Interviewer: The target is a polymerase beta nucleotidyltransferase domain-containing protein from Synechococcales: MLVSPAQRRIWRQRRHEAIALAQARERAARRLAAQAASRLRQGWPGIEGVWLFGSVAEGRTQSSSDMDLAVAGLPPEALLTARAELDNLAAARQAPFIPIDLVCLESLPPHWQQRIRERAIVL

The starting nanobody, numbered sequentially, is: EVQLVESGGGLVQPGGSLTLSCAASGFTFSDYVMAWYRQAPGKKRELVAFINDGGSTTYMDSVKGRFTISRDNAKNSVYLQMNSLRAEDTAVYYCAAGRSGQPSPSWGQGTLVTVSS

Folding the sequences together gives this model.
């Protein structure tokens, strides 16, 4: 199958645009992650750590990617209100809406806890 | 003040189903995120299912595909449909309500679910 030079130029431009959009979303997600970690520590001073993991942390951010956060030292009872706080933070942004998936590190299987502590981005 | 009253708990056989209900009063229900927690004997309380004010839901891994949280803002109620129940689902189930600016949720009294042969 032959592709014309004009079609090749169009395809390269669309690919460059898609890369730029994904990079912009990833930068926005990392900024939101920093804000979320700060908000969690302000609301719950006993927090021992916050990590960004998943596709955003691994540089595989897509237009539909959620932001995965793990927190240590949050009482399990507080997870509901912590999620409400982060939903409010995410909704207050002007661009793009990035849902936050917050989990307690201690609720995860031990191999996931170890993987996050060793490989995730510390916030 | 915030009041949450759970109902629907009981004894059920493995593989059975139950629907839990939580009636809420004393606050603007549509502004709150809602959740079901559970606590088995000798265990810490854990989040089972969560629903935000926009209706978006999340579940703990062990209940995905079996449990469904829903809310009816007109009736100020939240529900947990529990299907394919297992012995490890035996616990006291608590309704919880929260919003931004509150460090801890408001709690119901709990309803006991026992899954036993």
């Amino acid at each position: 199958m032959l592709v014309s030079p004009a079609q090749r130029r169009i395809w390269r431009q669309r690919r460059h645009e898609a890369i730029a959009l994904a990079q912009a979303r990833e930068r926005a997600a990392r900024r939101l992650a920093a804000q979320a970690a700060s908000r969690l520590r302000q609301g719950w001073p006993g927090i021992e750590g916050v990590w960004l993991f998943g596709s955003v942390a691994e540089g595989r951010t897509q237009s539909s990617s959620d932001m995965d956060l793990a927190v240590a030292g949050l009482p399990p009872e507080a997870l509901l209100t912590a999620r409400a706080e982060l939903d409010n933070l995410a909704a207050a942004r002007q661009a793009p809406f990035i849902p936050i998936d917050l989990v307690c590190l201690e609720s995860l299987p031990p191999h996931w806890q170890q993987r996050i502590r060793e490989r995730a981005i510390v916030l | 003040e915030v009041q949450l009253v759970e109902s629907g708990g009981g004894l059920v056989q493995p593989g059975g189903s139950l629907t839990l209900s939580c009636a809420a009063s004393g606050f603007t229900f549509s502004d709150y995120v809602m959740a079901w927690y559970r606590q088995a004997p000798g265990k810490k309380r854990e989040l089972v299912a969560f629903i935000n004010d926009g209706g978006s839901t999340t579940y703990m891994d062990s209940v995905k595909g079996r449990f469904t949280i829903s809310r009816d803002n007109a009736k100020n109620s939240v529900y947990l449909q529990m299907n394919s129940l297992r012995a490890e689902d035996t616990a006291v189930y608590y309704c919880a309500a929260g919003r931004s600016g509150q460090p801890s949720p408001s709690w119901g009294q709990g309803t006991l679910v026992t899954v036993s042969s």

Designer: Every structure and binding outcome here comes from computation rather than measurement.

Interviewer: What does S to L at position 100, in the binder's CDR3, do?

Designer: Predicted binding is greatly reduced. S100 hydrogen-bonds to and rests against the target's E85 and N88, whereas the leucine variant has no reliable pose. A purely hydrophobic side chain may suit this polar patch poorly.

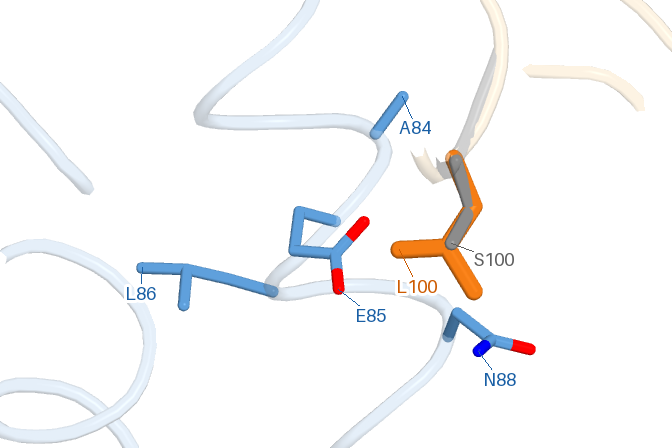
S to L at position 100, overlaid on the earlier pose, with the old side chain gray, the new orange, and target A84, E85, L86 and N88 blue. In every panel, a dashed line is a polar contact in that particular model; the text goes by what most predictions agree on, which may be fewer bonds.

Interviewer: And G to I at position 98, in the same loop?

Designer: It scores far below the start. G98 only grazes the target's L80 and T81, and with isoleucine the binder cannot be placed confidently. There may be no room for a branched side chain.

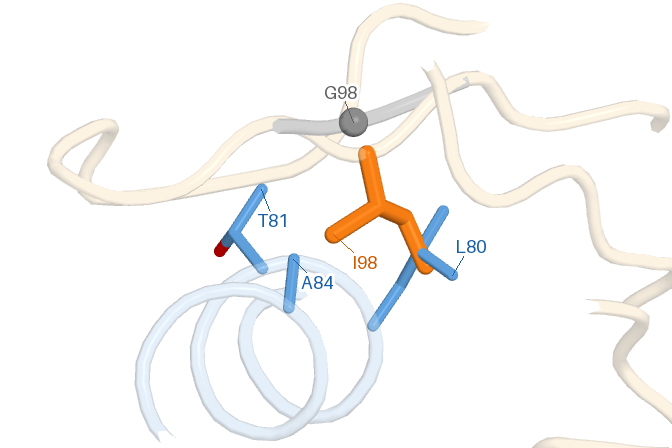
G to I at position 98, overlaid on the earlier pose, near target L80, T81 and A84.

Interviewer: What about G to L at position 98?

Designer: Predicted affinity decreases sharply, again without a dependable pose. Moving the branch farther from the backbone doesn't help, which suggests that glycine's small size or backbone freedom matters.

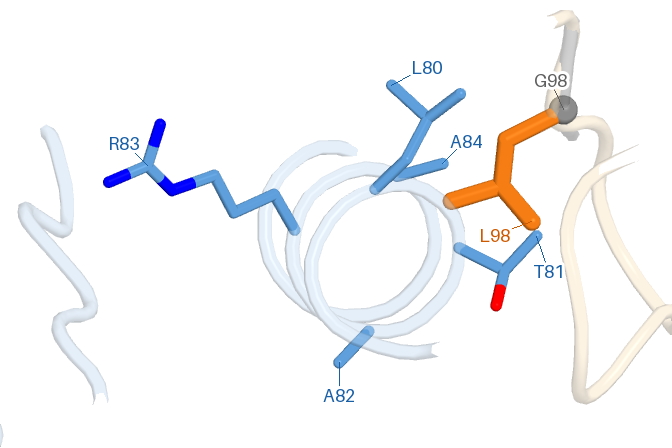
G to L at position 98, overlaid on the earlier pose, near target residues L80 through A84.

Interviewer: How does Q to G at position 102 fare?

Designer: That is predicted to be damaging. Q102, in CDR3, brushes the target's W44 and T81, and glycine leaves the pose uncertain. Such light contacts explain little, though the loop might become too flexible.

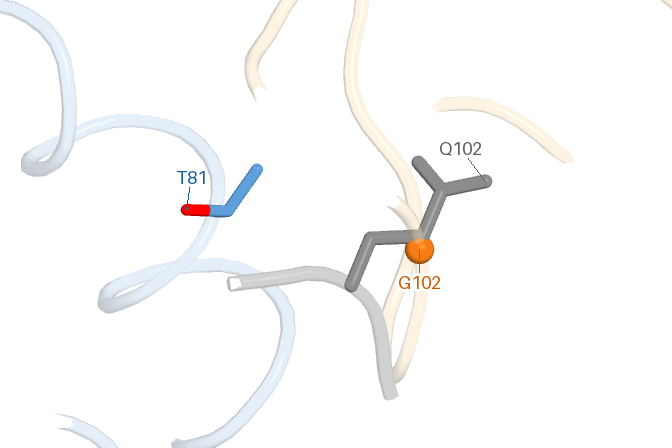
Q to G at position 102, beside target T81.

Interviewer: What happens with S to G at position 100?

Designer: Predicted binding is essentially unchanged, and the start remains the best design so far. Glycine gives up serine's hydrogen bonds and only skims the target's A84, E85 and N88, so those bonds appear dispensable.

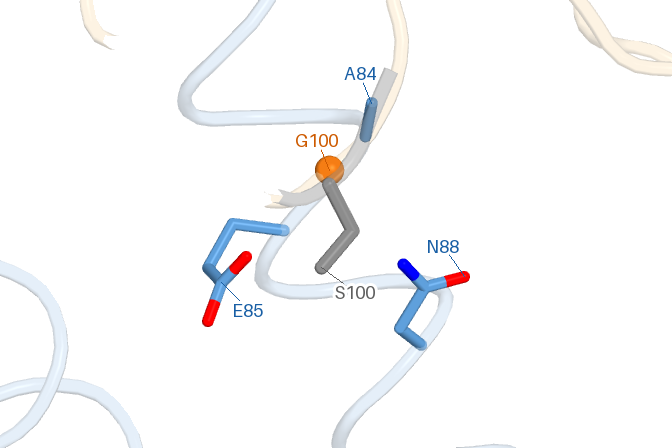
S to G at position 100, with target A84, E85 and N88.

Interviewer: And next door, G to S at position 101?

Designer: It scores below the start. The backbone of G101 hydrogen-bonds to the target's E85, while serine yields no convincing pose. That bond may depend on a turn that glycine adopts more easily.

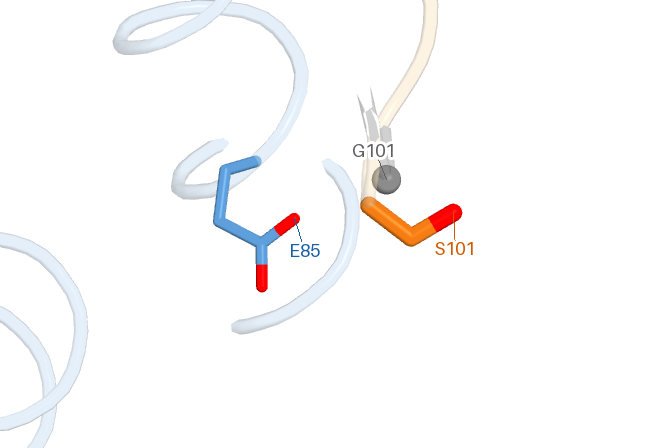
G to S at position 101, beside target E85.

Interviewer: What comes of S to Y at position 100?

Designer: Predicted affinity increases, making this the best design so far. Tyrosine loses serine's hydrogen bonds but still lies against the target's E85 and N88. Unlike leucine, it combines a broad ring with a polar tip, which may suit that surface.

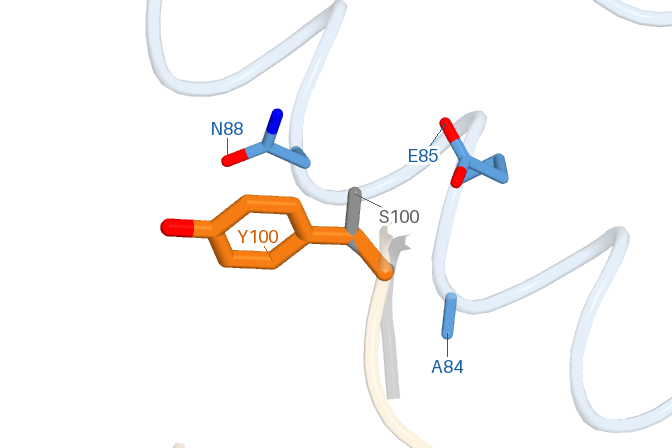
S to Y at position 100, with target A84, E85 and N88.

Interviewer: With the binder's Y100 carried forward, what does A to V at position 96 do?

Designer: It is predicted to be severely damaging. A96, at the base of CDR3, lightly touches the target's L80, and the valine variant has no trustworthy placement. Two extra methyl groups may crowd this spot.

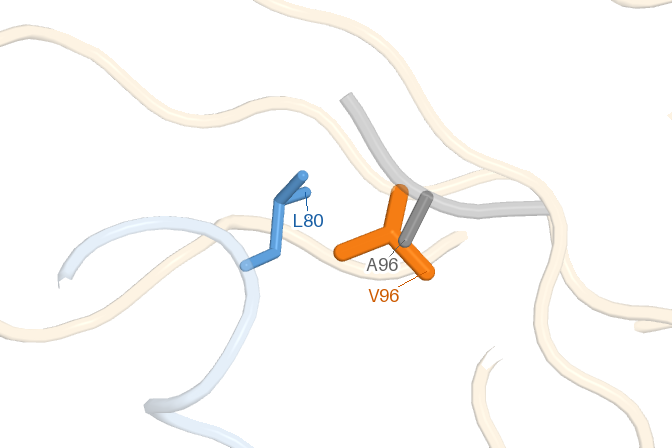
A to V at position 96, near target L80.

Interviewer: How about A to M at position 35, in CDR1?

Designer: Predicted binding is reduced. Methionine contacts the target's L80 as alanine does, but the pose shifts, perhaps to fit the longer side chain. The binder's V33 loses its packing against L80, and its Y37 loses hydrogen bonds to the target backbone at P76 and E77. Its Y100 gains packing against target R39 and hydrogen bonds to the backbone of R39 and G43, apparently without making up the loss.

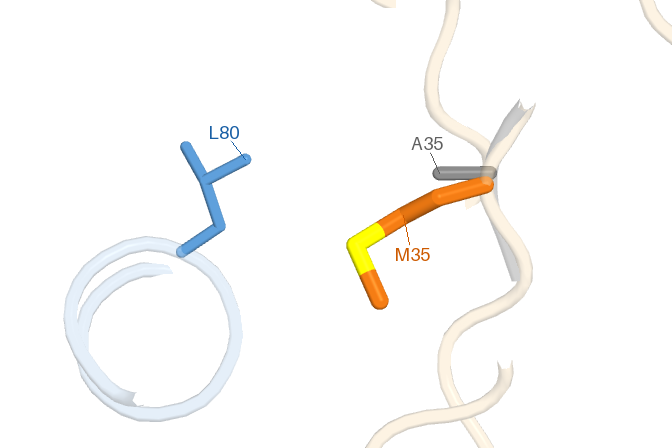
A to M at position 35, near target L80, with the old binder overlaid on the new pose.

Interviewer: What follows from P to I at position 105, in CDR3?

Designer: This step scores far below the best design so far. Proline sits against the target's T81, while isoleucine gives no reliable pose. Proline's ring restricts the backbone and may help shape the loop.

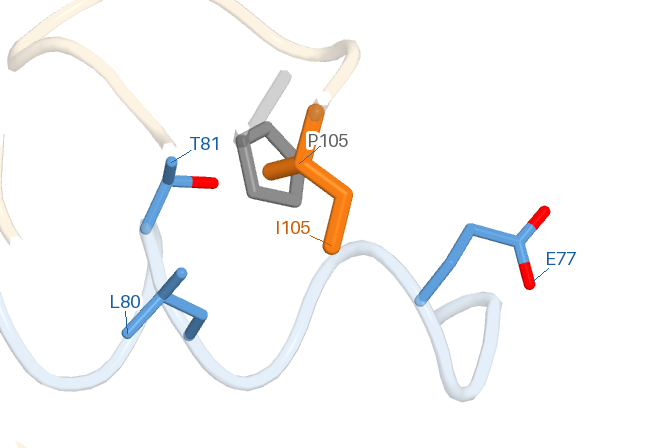
P to I at position 105, with target E77, L80 and T81.

Interviewer: And R to N at position 99?

Designer: Predicted affinity decreases. Either residue at this CDR3 position makes only glancing contact with the target's T81 and A84, so the contacts don't explain the result.

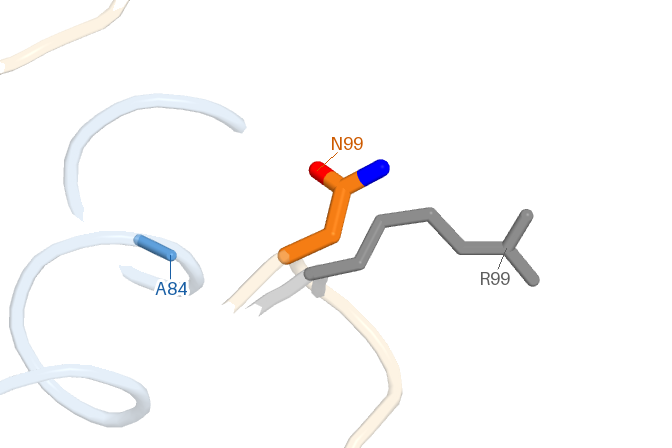
R to N at position 99, near target A84.

Interviewer: What does Y to F at position 100 do?

Designer: Predicted binding is greatly reduced. Tyrosine's fit against the target's E85 and N88 gives way to an uncertain pose. Only the hydroxyl is removed, yet it makes no modelled hydrogen bond to the target in the best design so far. Since glycine is tolerated in place of serine and leucine isn't, I infer that bulk here needs a polar group.

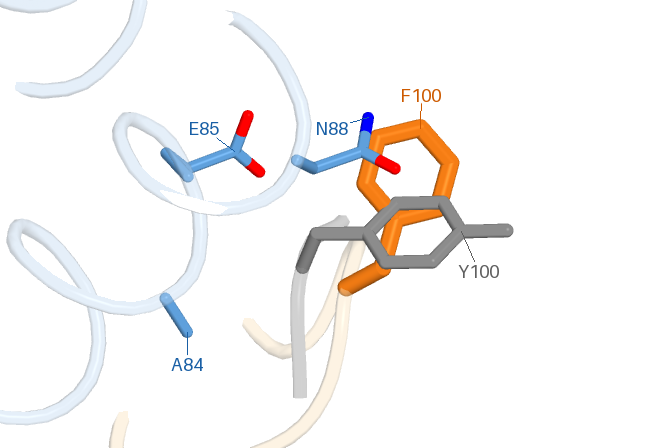
Y to F at position 100, overlaid on the earlier pose, with target A84, E85 and N88.

Interviewer: How does D to T at position 53, in CDR2, turn out?

Designer: It is predicted to be advantageous and is kept alongside Y100. Neither residue has a persistent contact with the target, so the reason is unclear. Removing a negative charge could ease repulsion from the acidic target site, but that is conjecture.

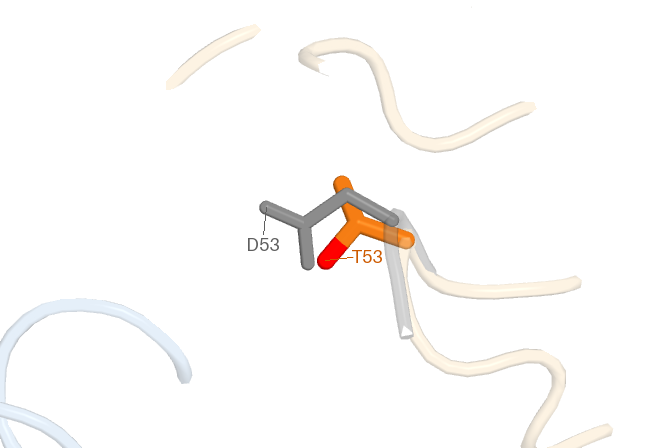
D to T at position 53, with no target residue close enough to draw.

Interviewer: What about V to S at position 33, in CDR1?

Designer: It scores above the best design so far and is also kept. Valine presses against the target's L80 and A84, whereas serine just brushes those two and D87. Meanwhile, the binder's L47 gains packing against target L80, and its T58 against target R83. The smaller side chain may let neighboring surfaces settle together.

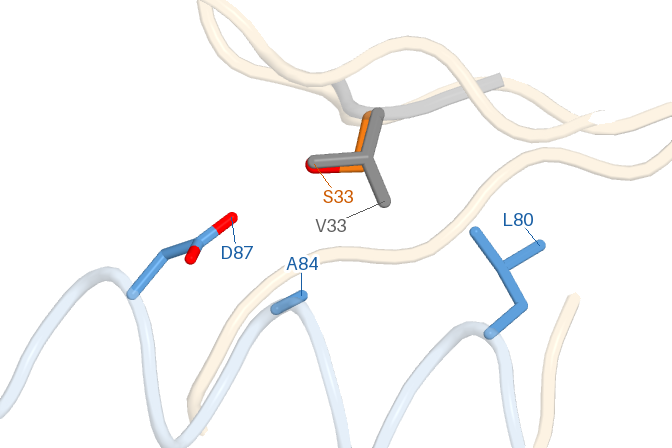
V to S at position 33, with target L80, A84 and D87.

Interviewer: On that design, what does P to A at position 105 do?

Designer: Predicted affinity decreases. Proline here nestles against the target's E77 and T81, while alanine only grazes L80 and T81. The binder's P103 loses its backbone hydrogen bonds to target W44 and T81, and its L47 loses packing against target L80. This suggests that P105 supports contacts beyond its own.

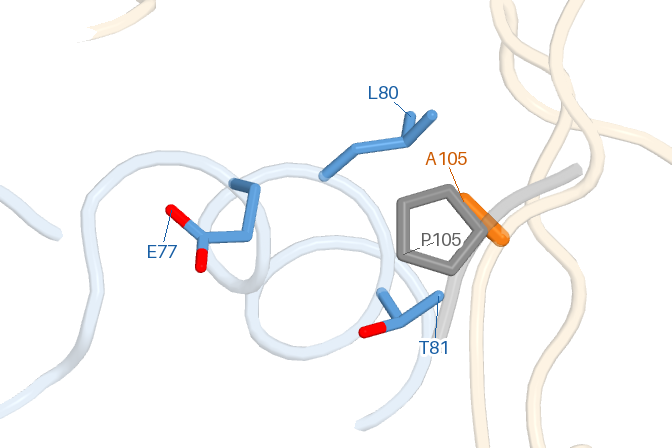
P to A at position 105, with target E77, L80 and T81.

Interviewer: And P to G at position 105?

Designer: That change is predicted to be highly damaging. Proline's packing against the target's E77 and T81 gives way to an unresolved pose. With larger and smaller replacements both scoring below proline, its rigid ring seems to be what counts.

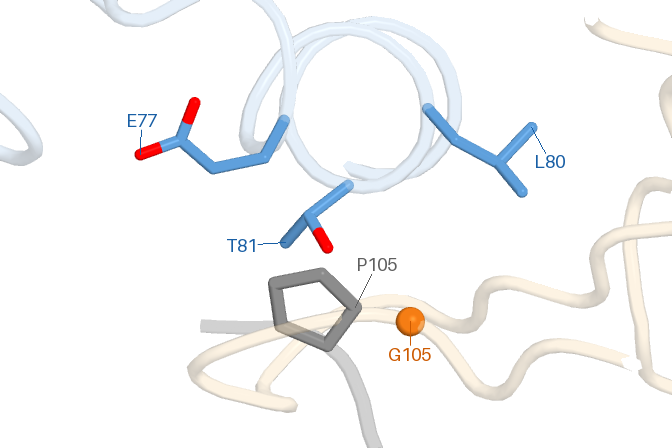
P to G at position 105, with target E77, L80 and T81.

Interviewer: Which design is best overall?

Designer: The one combining S to Y at position 100, D to T at position 53 and V to S at position 33. It scores far above the start and has a confidently predicted interface: EVQLVESGGGLVQPGGSLTLSCAASGFTFSDYSMAWYRQAPGKKRELVAFINTGGSTTYMDSVKGRFTISRDNAKNSVYLQMNSLRAEDTAVYYCAAGRYGQPSPSWGQGTLVTVSS

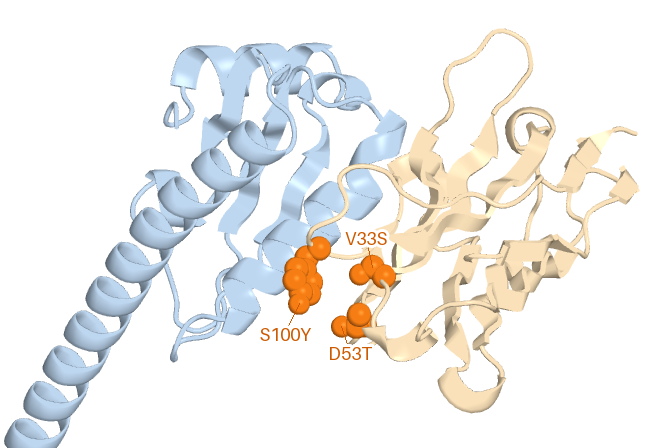
The final complex, with the target pale blue, the binder pale orange and side chains that differ from the start as orange spheres.

Interviewer: What does this target want from a binder?

Designer: The predictions favor a snug, largely hydrophobic cradle for the target's helical L80, formed by the binder's A35, Y37, L47 and F50. Framework Y37 also hydrogen-bonds to the target backbone at P76, E77 and L80. Nearby, the binder's W107 meets target E77, its F50 and T58 meet target R83, and its N52 hydrogen-bonds to target D87. Of these binder positions only 35 is varied, so the others' roles rest on the modelled structure.

In CDR3, the predictions favor tyrosine at 100 against target E85 and N88, glycine at 98 and 101, and proline at 105, with R99 and Q102 retained. That loop presents the backbone of G101 to target E85, and that of P103 to target W44 and T81. Elsewhere, they prefer a small serine at 33 and a neutral threonine at 53. They argue against extra bulk at 35, 96 and 98, purely hydrophobic bulk at 100, and replacing the glycines or proline that appear to shape CDR3.